# A nanobody against a phage gp6-like head-tail connector protein

A phenylalanine at the start of a helix marks one edge of this site on the phage gp6-like head-tail connector protein from Fructilactobacillus fructivorans. Beyond it lies a mostly helical surface that mixes hydrophobic side chains with small and polar ones. All structures here were models, and every effect on binding was calculated, with none measured at the bench.

Target sequence: MPELNDFKDTIKVLGNDEDSLLQGYLNVAEANVQNAVGSNVPGFFERDEIRDAYNICVYSLAGAFYTYRIALSDTPTYDVSFTYKSLIGFMRSKYDVLESEQNEDDDNG

Starting nanobody: QVQLQESGGGLVQAGGSLRLSCAASGNTRGTFVMGWYRQAPGKEREFVAAIAGNGLTFYADSVKGRFTISRDNAKNTVYLQMNSLKPEDTAVYYCASLTNDYWGQGTQVTVSS

Modelled complex:
Amino acid sequence: MPELNDFKDTIKVLGNDEDSLLQGYLNVAEANVQNAVGSNVPGFFERDEIRDAYNICVYSLAGAFYTYRIALSDTPTYDVSFTYKSLIGFMRSKYDVLESEQNEDDDNG
Amino acid sequence: QVQLQESGGGLVQAGGSLRLSCAASGNTRGTFVMGWYRQAPGKEREFVAAIAGNGLTFYADSVKGRFTISRDNAKNTVYLQMNSLKPEDTAVYYCASLTNDYWGQGTQVTVSS
């Protein structure tokens, strides 16, 4: 799962002076990715086949926020990259299948 | 502002190996996540592999186990080791900065049967 120290290693930031801002970028990036994929499949983002794509997607988006020094209030309107969209598409294809299977179990047939 | 230059493409027989390189120069800020895409004739670009600055990697299912992405941060260079190549791997391979949509010009990989 995304963590501040791993993110700092990714973007090569030393020291702790920006920790609050960087944690804010991570929180927003995680919310962005989870909203784009879905949150009705328990543990989805911790699954082995998803976790690495999720972490890369979050770090990529948060890294873009850091690179352009986006104010946290402006992050909801940030135009995302082609690669962010590609990784969302991957995760969403897996997510939709699993969510559909949960709903079928409820349907009685 | 960042410039990405791929190299290492070529013609190789099925089952063979190639190693692609992607050197980043200029303003390398924002190259925290780098990766490879490929585009075969008549097809859309498809994701191949990504690597973050902390070493985390992710691969498309079609290349998992055969391709390895790596990076040398001191040289600002990303590599794609491609083993057990198949004719289906024939494509132009593009290096990309996945954080901010910068792309290289591509290198041709052709796998003959």

Numbering runs sequentially along each chain and follows no antibody scheme. In the starting model, the nanobody's Tyr37 and Trp103 met that phenylalanine, the target's Phe82, while its three CDR loops spread over the neighbouring surface. Each mutant was compared with the parent sequence, meaning the best design up to that point. All substitutions were in the nanobody.

## Histidine in place of Asn54

Histidine in place of Asn54 was predicted to leave binding about the same, so the parent sequence stayed. This CDR2 asparagine had rested against the target's Asp9 and Thr10, hydrogen bonding to the latter, whereas histidine only grazed Asp6 and Asp9. Elsewhere the nanobody's Asp101 lost its contacts, while its Arg45, Leu56 and Asn100 gained some, perhaps in compensation.

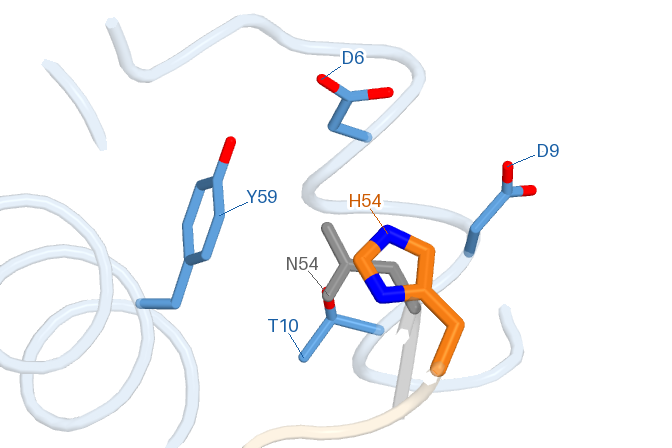
Histidine (orange) in place of Asn54 (gray), with the target's Asp6, Asp9, Thr10 and Tyr59 in blue. In every panel, a dashed line is a polar contact in that particular model; the text counts only contacts that most of the models share.

## Asparagine in place of Gly53, serine in place of Asn54

Asparagine in place of Gly53, together with serine in place of Asn54, was predicted to impair binding. Asn53 traded glycine's backbone hydrogen bond to the target's Lys12 for a bond to the Thr10 backbone, and lay against both residues. The short Ser54 hardly reached Thr10. Since histidine had given up the same Thr10 bond without a net penalty, that loss alone seemed an incomplete explanation.

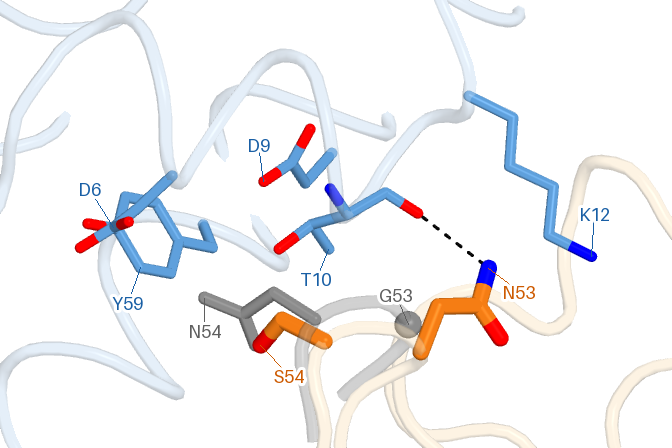
Asparagine in place of Gly53 and serine in place of Asn54, near the target's Asp9, Thr10 and Lys12.

## Asparagine in place of Phe32

Asparagine in place of Phe32 was predicted to impair binding severely. The CDR1 ring had covered the target's Thr10, Ile11 and Gly63, and the mutant could not be placed reliably on the target. A glycine in a helix leaves room for a flat hydrophobic group, and a small polar amide probably filled that space poorly.

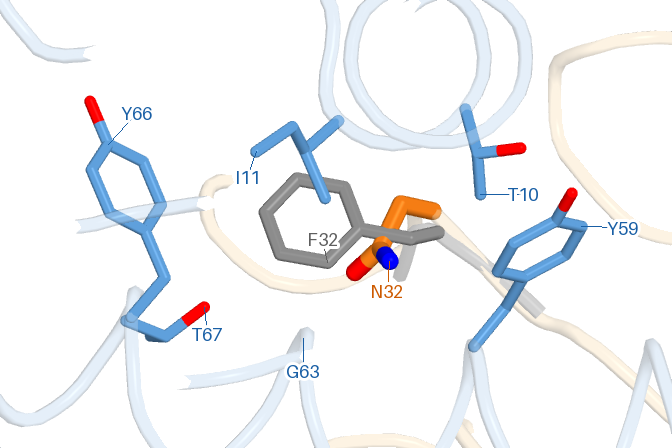
Asparagine in place of Phe32, beside the target's Thr10, Ile11 and Gly63.

## Lysine in place of Gly30, tyrosine in place of Phe32

With lysine in place of Gly30 and tyrosine in place of Phe32, the prediction was sharply impaired binding. Gly30 had only brushed the target's Thr67, and no dependable complex emerged. Either the added charge or a hydroxyl pushed toward the target's Ile11 could have been responsible.

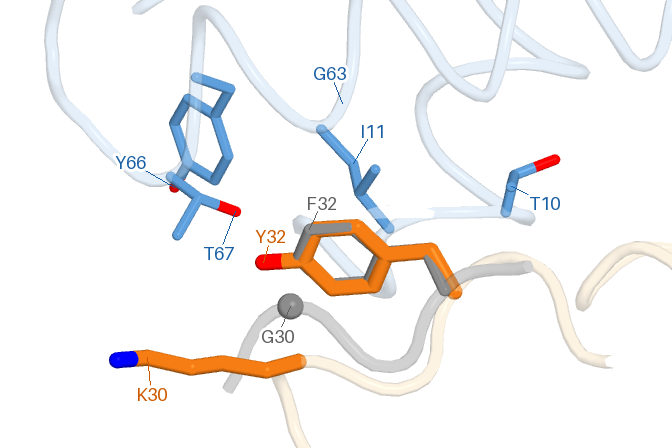
Lysine in place of Gly30 and tyrosine in place of Phe32, with the target's Ile11, Gly63 and Thr67.

## Tyrosine in place of Phe32 and Leu56

Tyrosine in place of both Phe32 and Leu56 was also predicted to impair binding greatly. Leu56, in CDR2, had fitted against the target's Asp52, Asn55 and Ile56, where a longer, rigid ring may have been awkward. The mutant's position was uncertain, and although Tyr32 had now appeared in two poor mutants, it had not been tested alone.

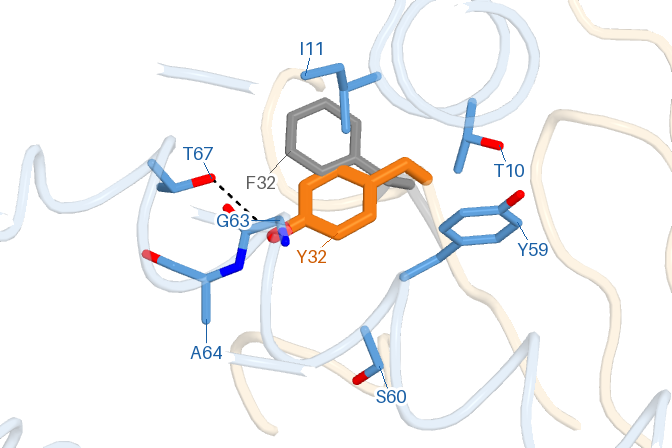
Tyrosine in place of Phe32, near the target's Thr10, Ile11 and Gly63.

## Tryptophan in place of Phe58, leucine in place of Thr99

Tryptophan in place of Phe58, paired with leucine in place of Thr99, was predicted to impair binding badly. Phe58 of CDR2 had contacted the target's Asp52, Ala53, Leu87 and Phe90, and Thr99 of CDR3 had sat on its Ala64. Both substitutions added bulk at occupied spots, so crowding was plausible, but no trustworthy model showed it.

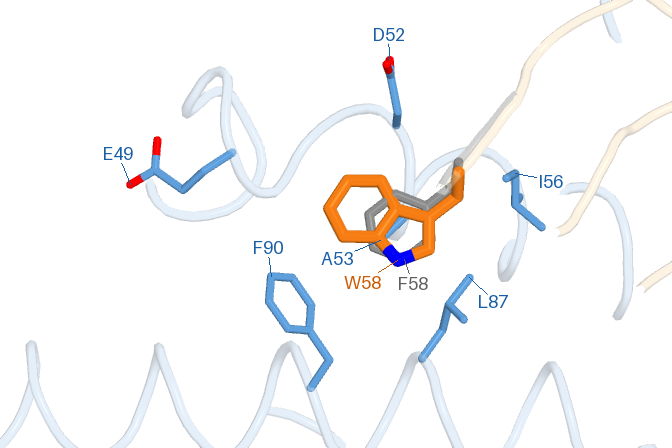
Tryptophan in place of Phe58, among the target's Ala53, Leu87 and Phe90.

## Aspartate in place of Phe58, asparagine in place of Leu98

Aspartate in place of Phe58 and asparagine in place of Leu98 were together predicted to impair binding heavily. Leu98, in CDR3, had leaned on the target's Thr83 and made backbone hydrogen bonds to its Ser60 and Ser81. The mutant found no convincing orientation. Both substitutions removed hydrophobic surface, and a carboxylate would be costly to bury near the target's Leu87 and Phe90.

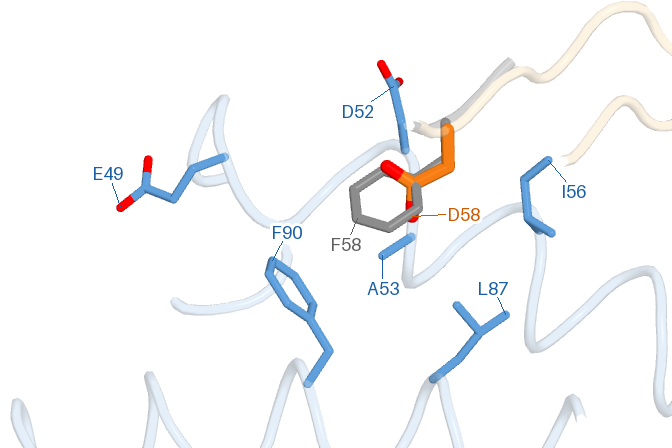
Aspartate in place of Phe58, overlaid on the parent's pose with the target's Asp52, Leu87 and Phe90.

## Phenylalanine in place of Val33, glycine in place of Thr99

The mutant with phenylalanine in place of Val33 and glycine in place of Thr99 was predicted to impair binding. Val33 of CDR1 had touched the target's Ser60, where a ring may have been too large, and glycine left no side chain to meet the target's Ala64. The modelled complex was too uncertain to distinguish these possibilities.

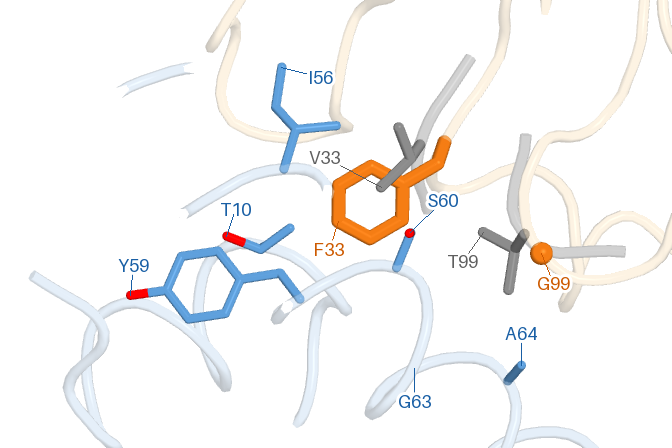
Phenylalanine in place of Val33 and glycine in place of Thr99, with the target's Ser60, Gly63 and Ala64.

## Tyrosine in place of Leu56, leucine in place of Asp101

Tyrosine in place of Leu56, this time with leucine in place of Asp101, was predicted to impair binding severely. Asp101 of CDR3 had touched the target's Ser81 and hydrogen bonded to the backbone of Phe82. Helix starts suit carboxylates, and leucine cannot make such a bond, but without a reliable model Tyr56 was just as suspect.

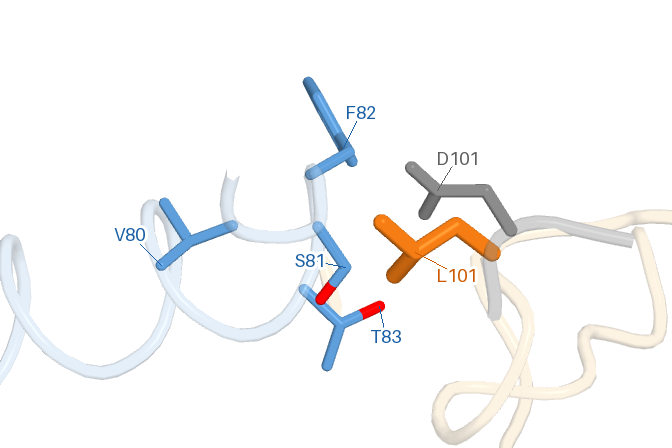
Leucine in place of Asp101, overlaid on the parent's pose beside the target's Ser81, Phe82 and Thr83.

## Tryptophan in place of Phe32, tyrosine in place of Ile51

Tryptophan in place of Phe32 with tyrosine in place of Ile51 was predicted to impair binding, and its placement was doubtful. The indole may have outgrown the space over the target's Gly63. Ile51 of CDR2 had made no consistent target contact, so any effect there may have come through the nanobody's own fold.

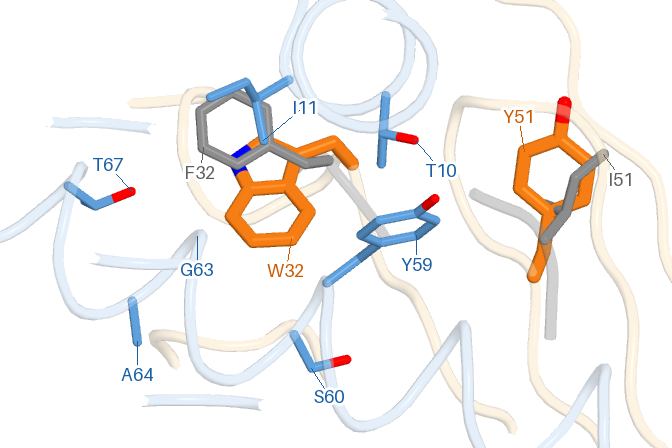
Tryptophan in place of Phe32 and tyrosine in place of Ile51, with the target's Thr10, Ile11 and Gly63.

## Valine in place of Thr31, serine in place of Asn54

A large predicted impairment of binding followed from valine in place of Thr31 and serine in place of Asn54. Thr31 of CDR1 had no stable contact to lose, and the mutant gave no credible complex. Ser54 again removed the amide that had met the target's Thr10, but the contacts did not explain the size of the drop.

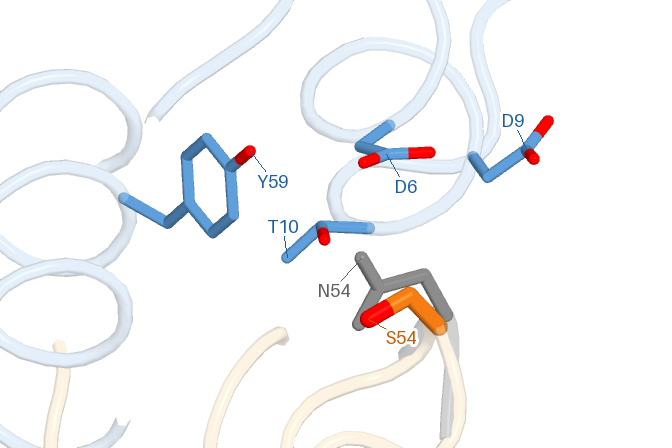
Serine in place of Asn54, near the target's Asp6, Asp9 and Thr10.

## Leucine in place of Phe32, glutamate in place of Asp101

Leucine in place of Phe32 and glutamate in place of Asp101 were jointly predicted to impair binding greatly, leaving the docking unresolved. Both kept their general chemistry, so shape may have mattered: leucine lacks a flat face for the target's Gly63, and glutamate extends the carboxylate that had met the target's Phe82 backbone.

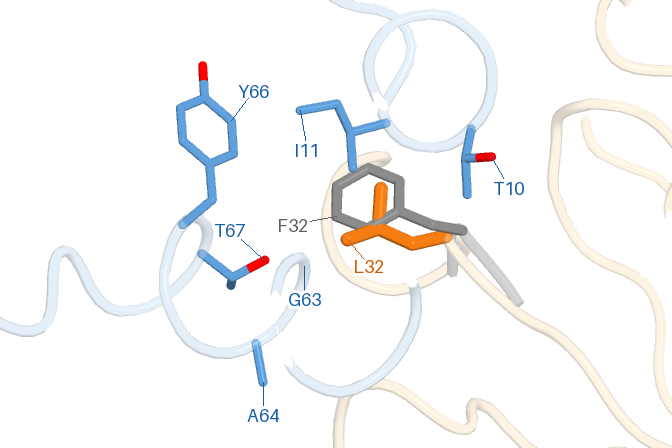
Leucine in place of Phe32, beside the target's Thr10, Ile11 and Gly63.

## Histidine in place of Gly30

Histidine in place of Gly30 made no appreciable difference to predicted binding and was not kept. Glycine had skimmed the target's Thr67, and histidine only skimmed Thr67 and Tyr68. This peripheral position apparently had room for a side chain but little to offer it.

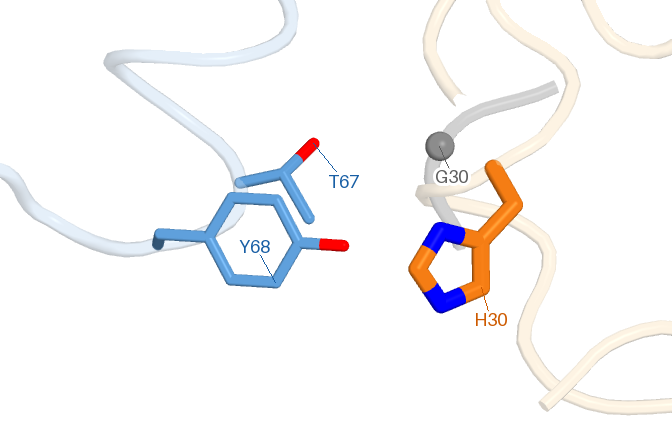
Histidine in place of Gly30, near the target's Thr67 and Tyr68.

## Asparagine in place of Gly53, glycine in place of Asp101

Asparagine in place of Gly53 with glycine in place of Asp101 left predicted binding essentially unchanged, and the starting sequence remained the parent. Asn53 again bonded to the target's Thr10 backbone, and the nanobody's Asn54 gained a bond to the target's Asp6 backbone. Meanwhile Gly101 scarcely touched the target's Thr83, and the nanobody's Tyr37 lost hold of Phe82 and Thr83. Gains and losses may have cancelled, but Asp101 was evidently dispensable in this setting.

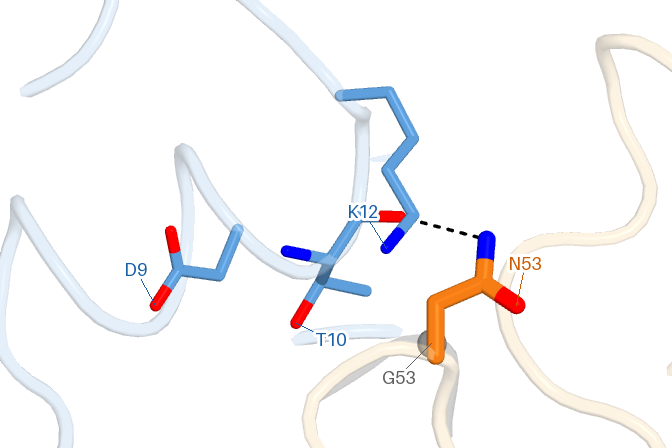
Asparagine in place of Gly53, with the target's Asp9, Thr10 and Lys12.

## Isoleucine in place of Val33, arginine in place of Tyr59

Isoleucine in place of Val33, with arginine in place of the nanobody's Tyr59, was predicted to improve binding, and this mutant became the parent sequence. One extra carbon let Ile33 keep the target's Ser60 and reach the target's own Tyr59. Neither residue at nanobody position 59, in CDR2, touched the target steadily. Better filling at 33 was the visible explanation, though an indirect contribution from arginine could not be excluded.

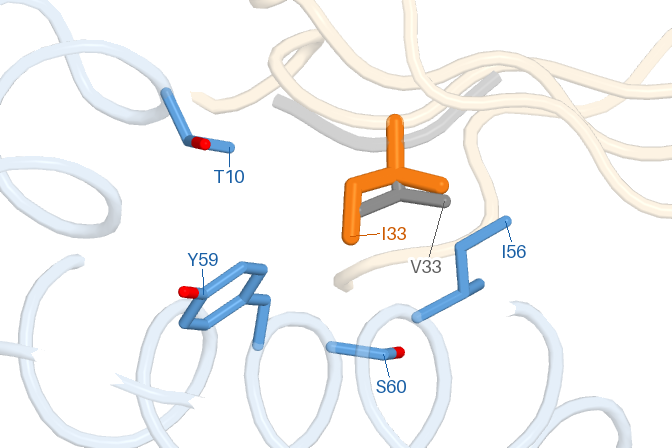
Isoleucine in place of Val33, beside the target's Ile56, Tyr59 and Ser60.

## Asparagine in place of Gly53, aspartate in place of Phe58

On the new parent, asparagine in place of Gly53 plus aspartate in place of Phe58 was predicted to impair binding sharply. Gly53 had been in only faint contact with the target's Thr10 and Lys12, while Phe58 had lain against its Ala53, Leu87 and Phe90. No reliable complex formed in the modelling. Asn53 had been tolerated before, making a charge on this hydrophobic patch the likelier cause.

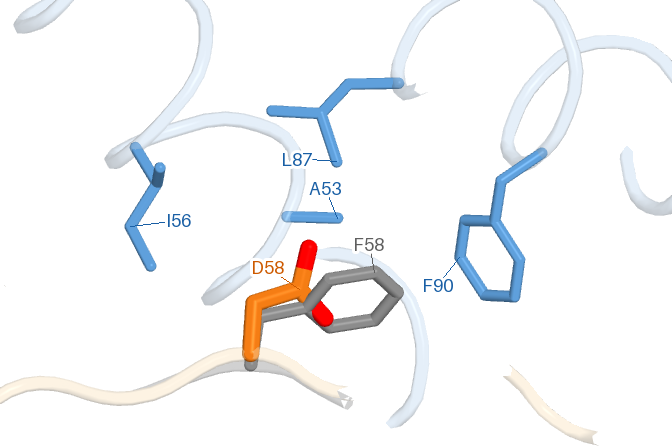
Aspartate in place of Phe58, overlaid on the parent's pose with the target's Ala53, Leu87 and Phe90.

## Leucine in place of Phe58

Leucine in place of Phe58 was predicted to improve binding greatly and was carried forward. Leucine kept the target's Ala53 and Phe90 but gave up Leu87, which the nanobody's Leu98 now contacted. The Leu98 backbone also gained a hydrogen bond to the target's Thr83, and the nanobody's Asp101 gained one to that residue's backbone. The nanobody's Tyr37 lost its bond to Thr83, and its Ala50 left the target's Ile56. A smaller, still hydrophobic side chain seemingly let CDR3 settle more favorably.

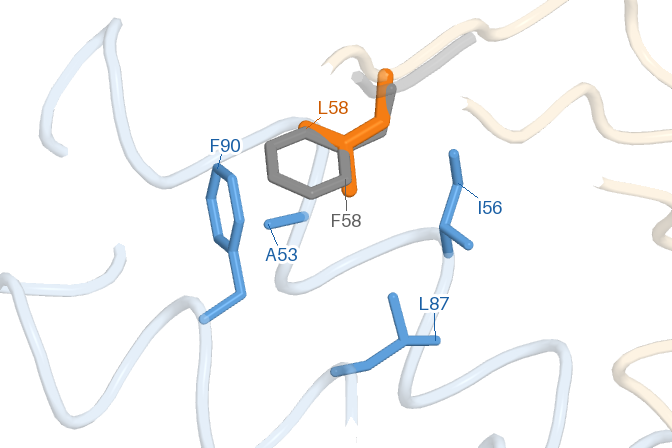
Leucine in place of Phe58, among the target's Ala53, Leu87 and Phe90.

## Asparagine in place of Gly53, threonine in place of Asn100

Asparagine in place of Gly53 and threonine in place of Asn100 were together predicted to improve binding, and both were kept. Asn53 replaced glycine's backbone bond to the target's Lys12, present in this parent, with a bond to the Thr10 backbone and packing against both residues. In CDR3, Thr100 met the target's Tyr68 just as asparagine had. The contacts changed at 53, but neither substitution was tested alone.

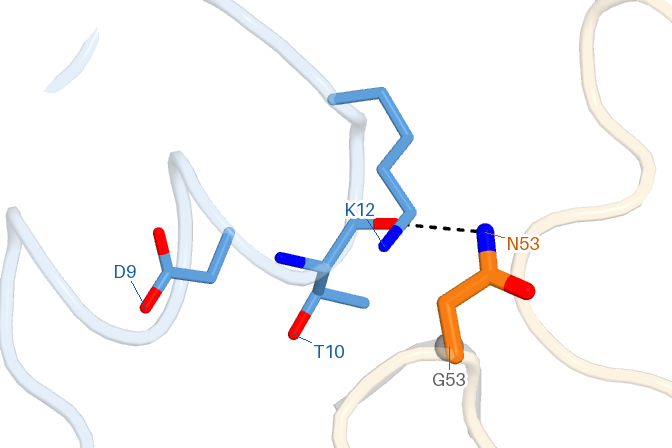
Asparagine in place of Gly53, against the target's Asp9, Thr10 and Lys12.

## What this target wants from a binder

That last mutant was the best overall, carrying Ile33, Asn53, Leu58, Arg59 and Thr100. It was predicted to bind far better than the starting nanobody, with a confidently modelled interface.

Final nanobody: QVQLQESGGGLVQAGGSLRLSCAASGNTRGTFIMGWYRQAPGKEREFVAAIANNGLTLRADSVKGRFTISRDNAKNTVYLQMNSLKPEDTAVYYCASLTTDYWGQGTQVTVSS

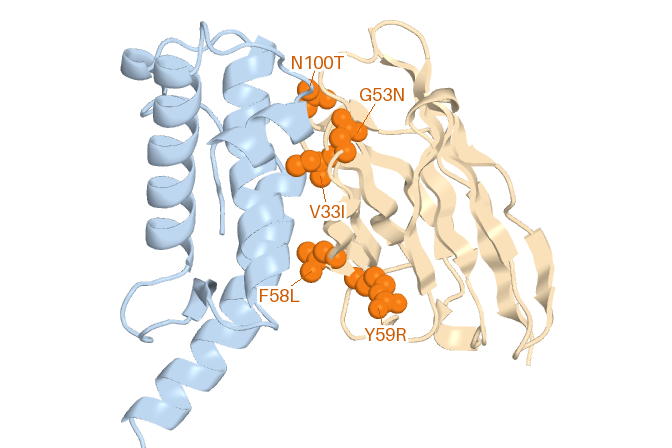
The whole final complex, with the target pale blue, the nanobody pale orange and the substituted side chains as orange spheres.

The predictions favored closely sized hydrophobic side chains at the core. The nanobody's Phe32 ended up against the target's Thr10, Ile11 and Tyr66, its Ile33 against Tyr59 and Ser60, and its Leu56 against Asp52, Asn55 and Ile56. The clearest single gain came from Leu58, on the target's Ala53 and Phe90, with the nanobody's Leu98 covering Thr83 and Leu87.

Polar groups suited the edges. The nanobody's Asn53 and Asn54 hydrogen bonded around the target's Asp6 and Thr10, and its Asp101 to the Thr83 backbone. In the framework, Tyr37 and Trp103 met the target's Phe82, Phe47 met Leu87, and Asp61 formed a salt bridge with Lys94, although none of these nanobody positions was varied.

The predictions argued most directly against a small polar residue at nanobody position 32, and every other replacement there also came in a poorer mutant. With the caution that they were tested only in pairs, they also disfavored aspartate or tryptophan at 58, aromatic rings at 33 and 56, and serine at 54.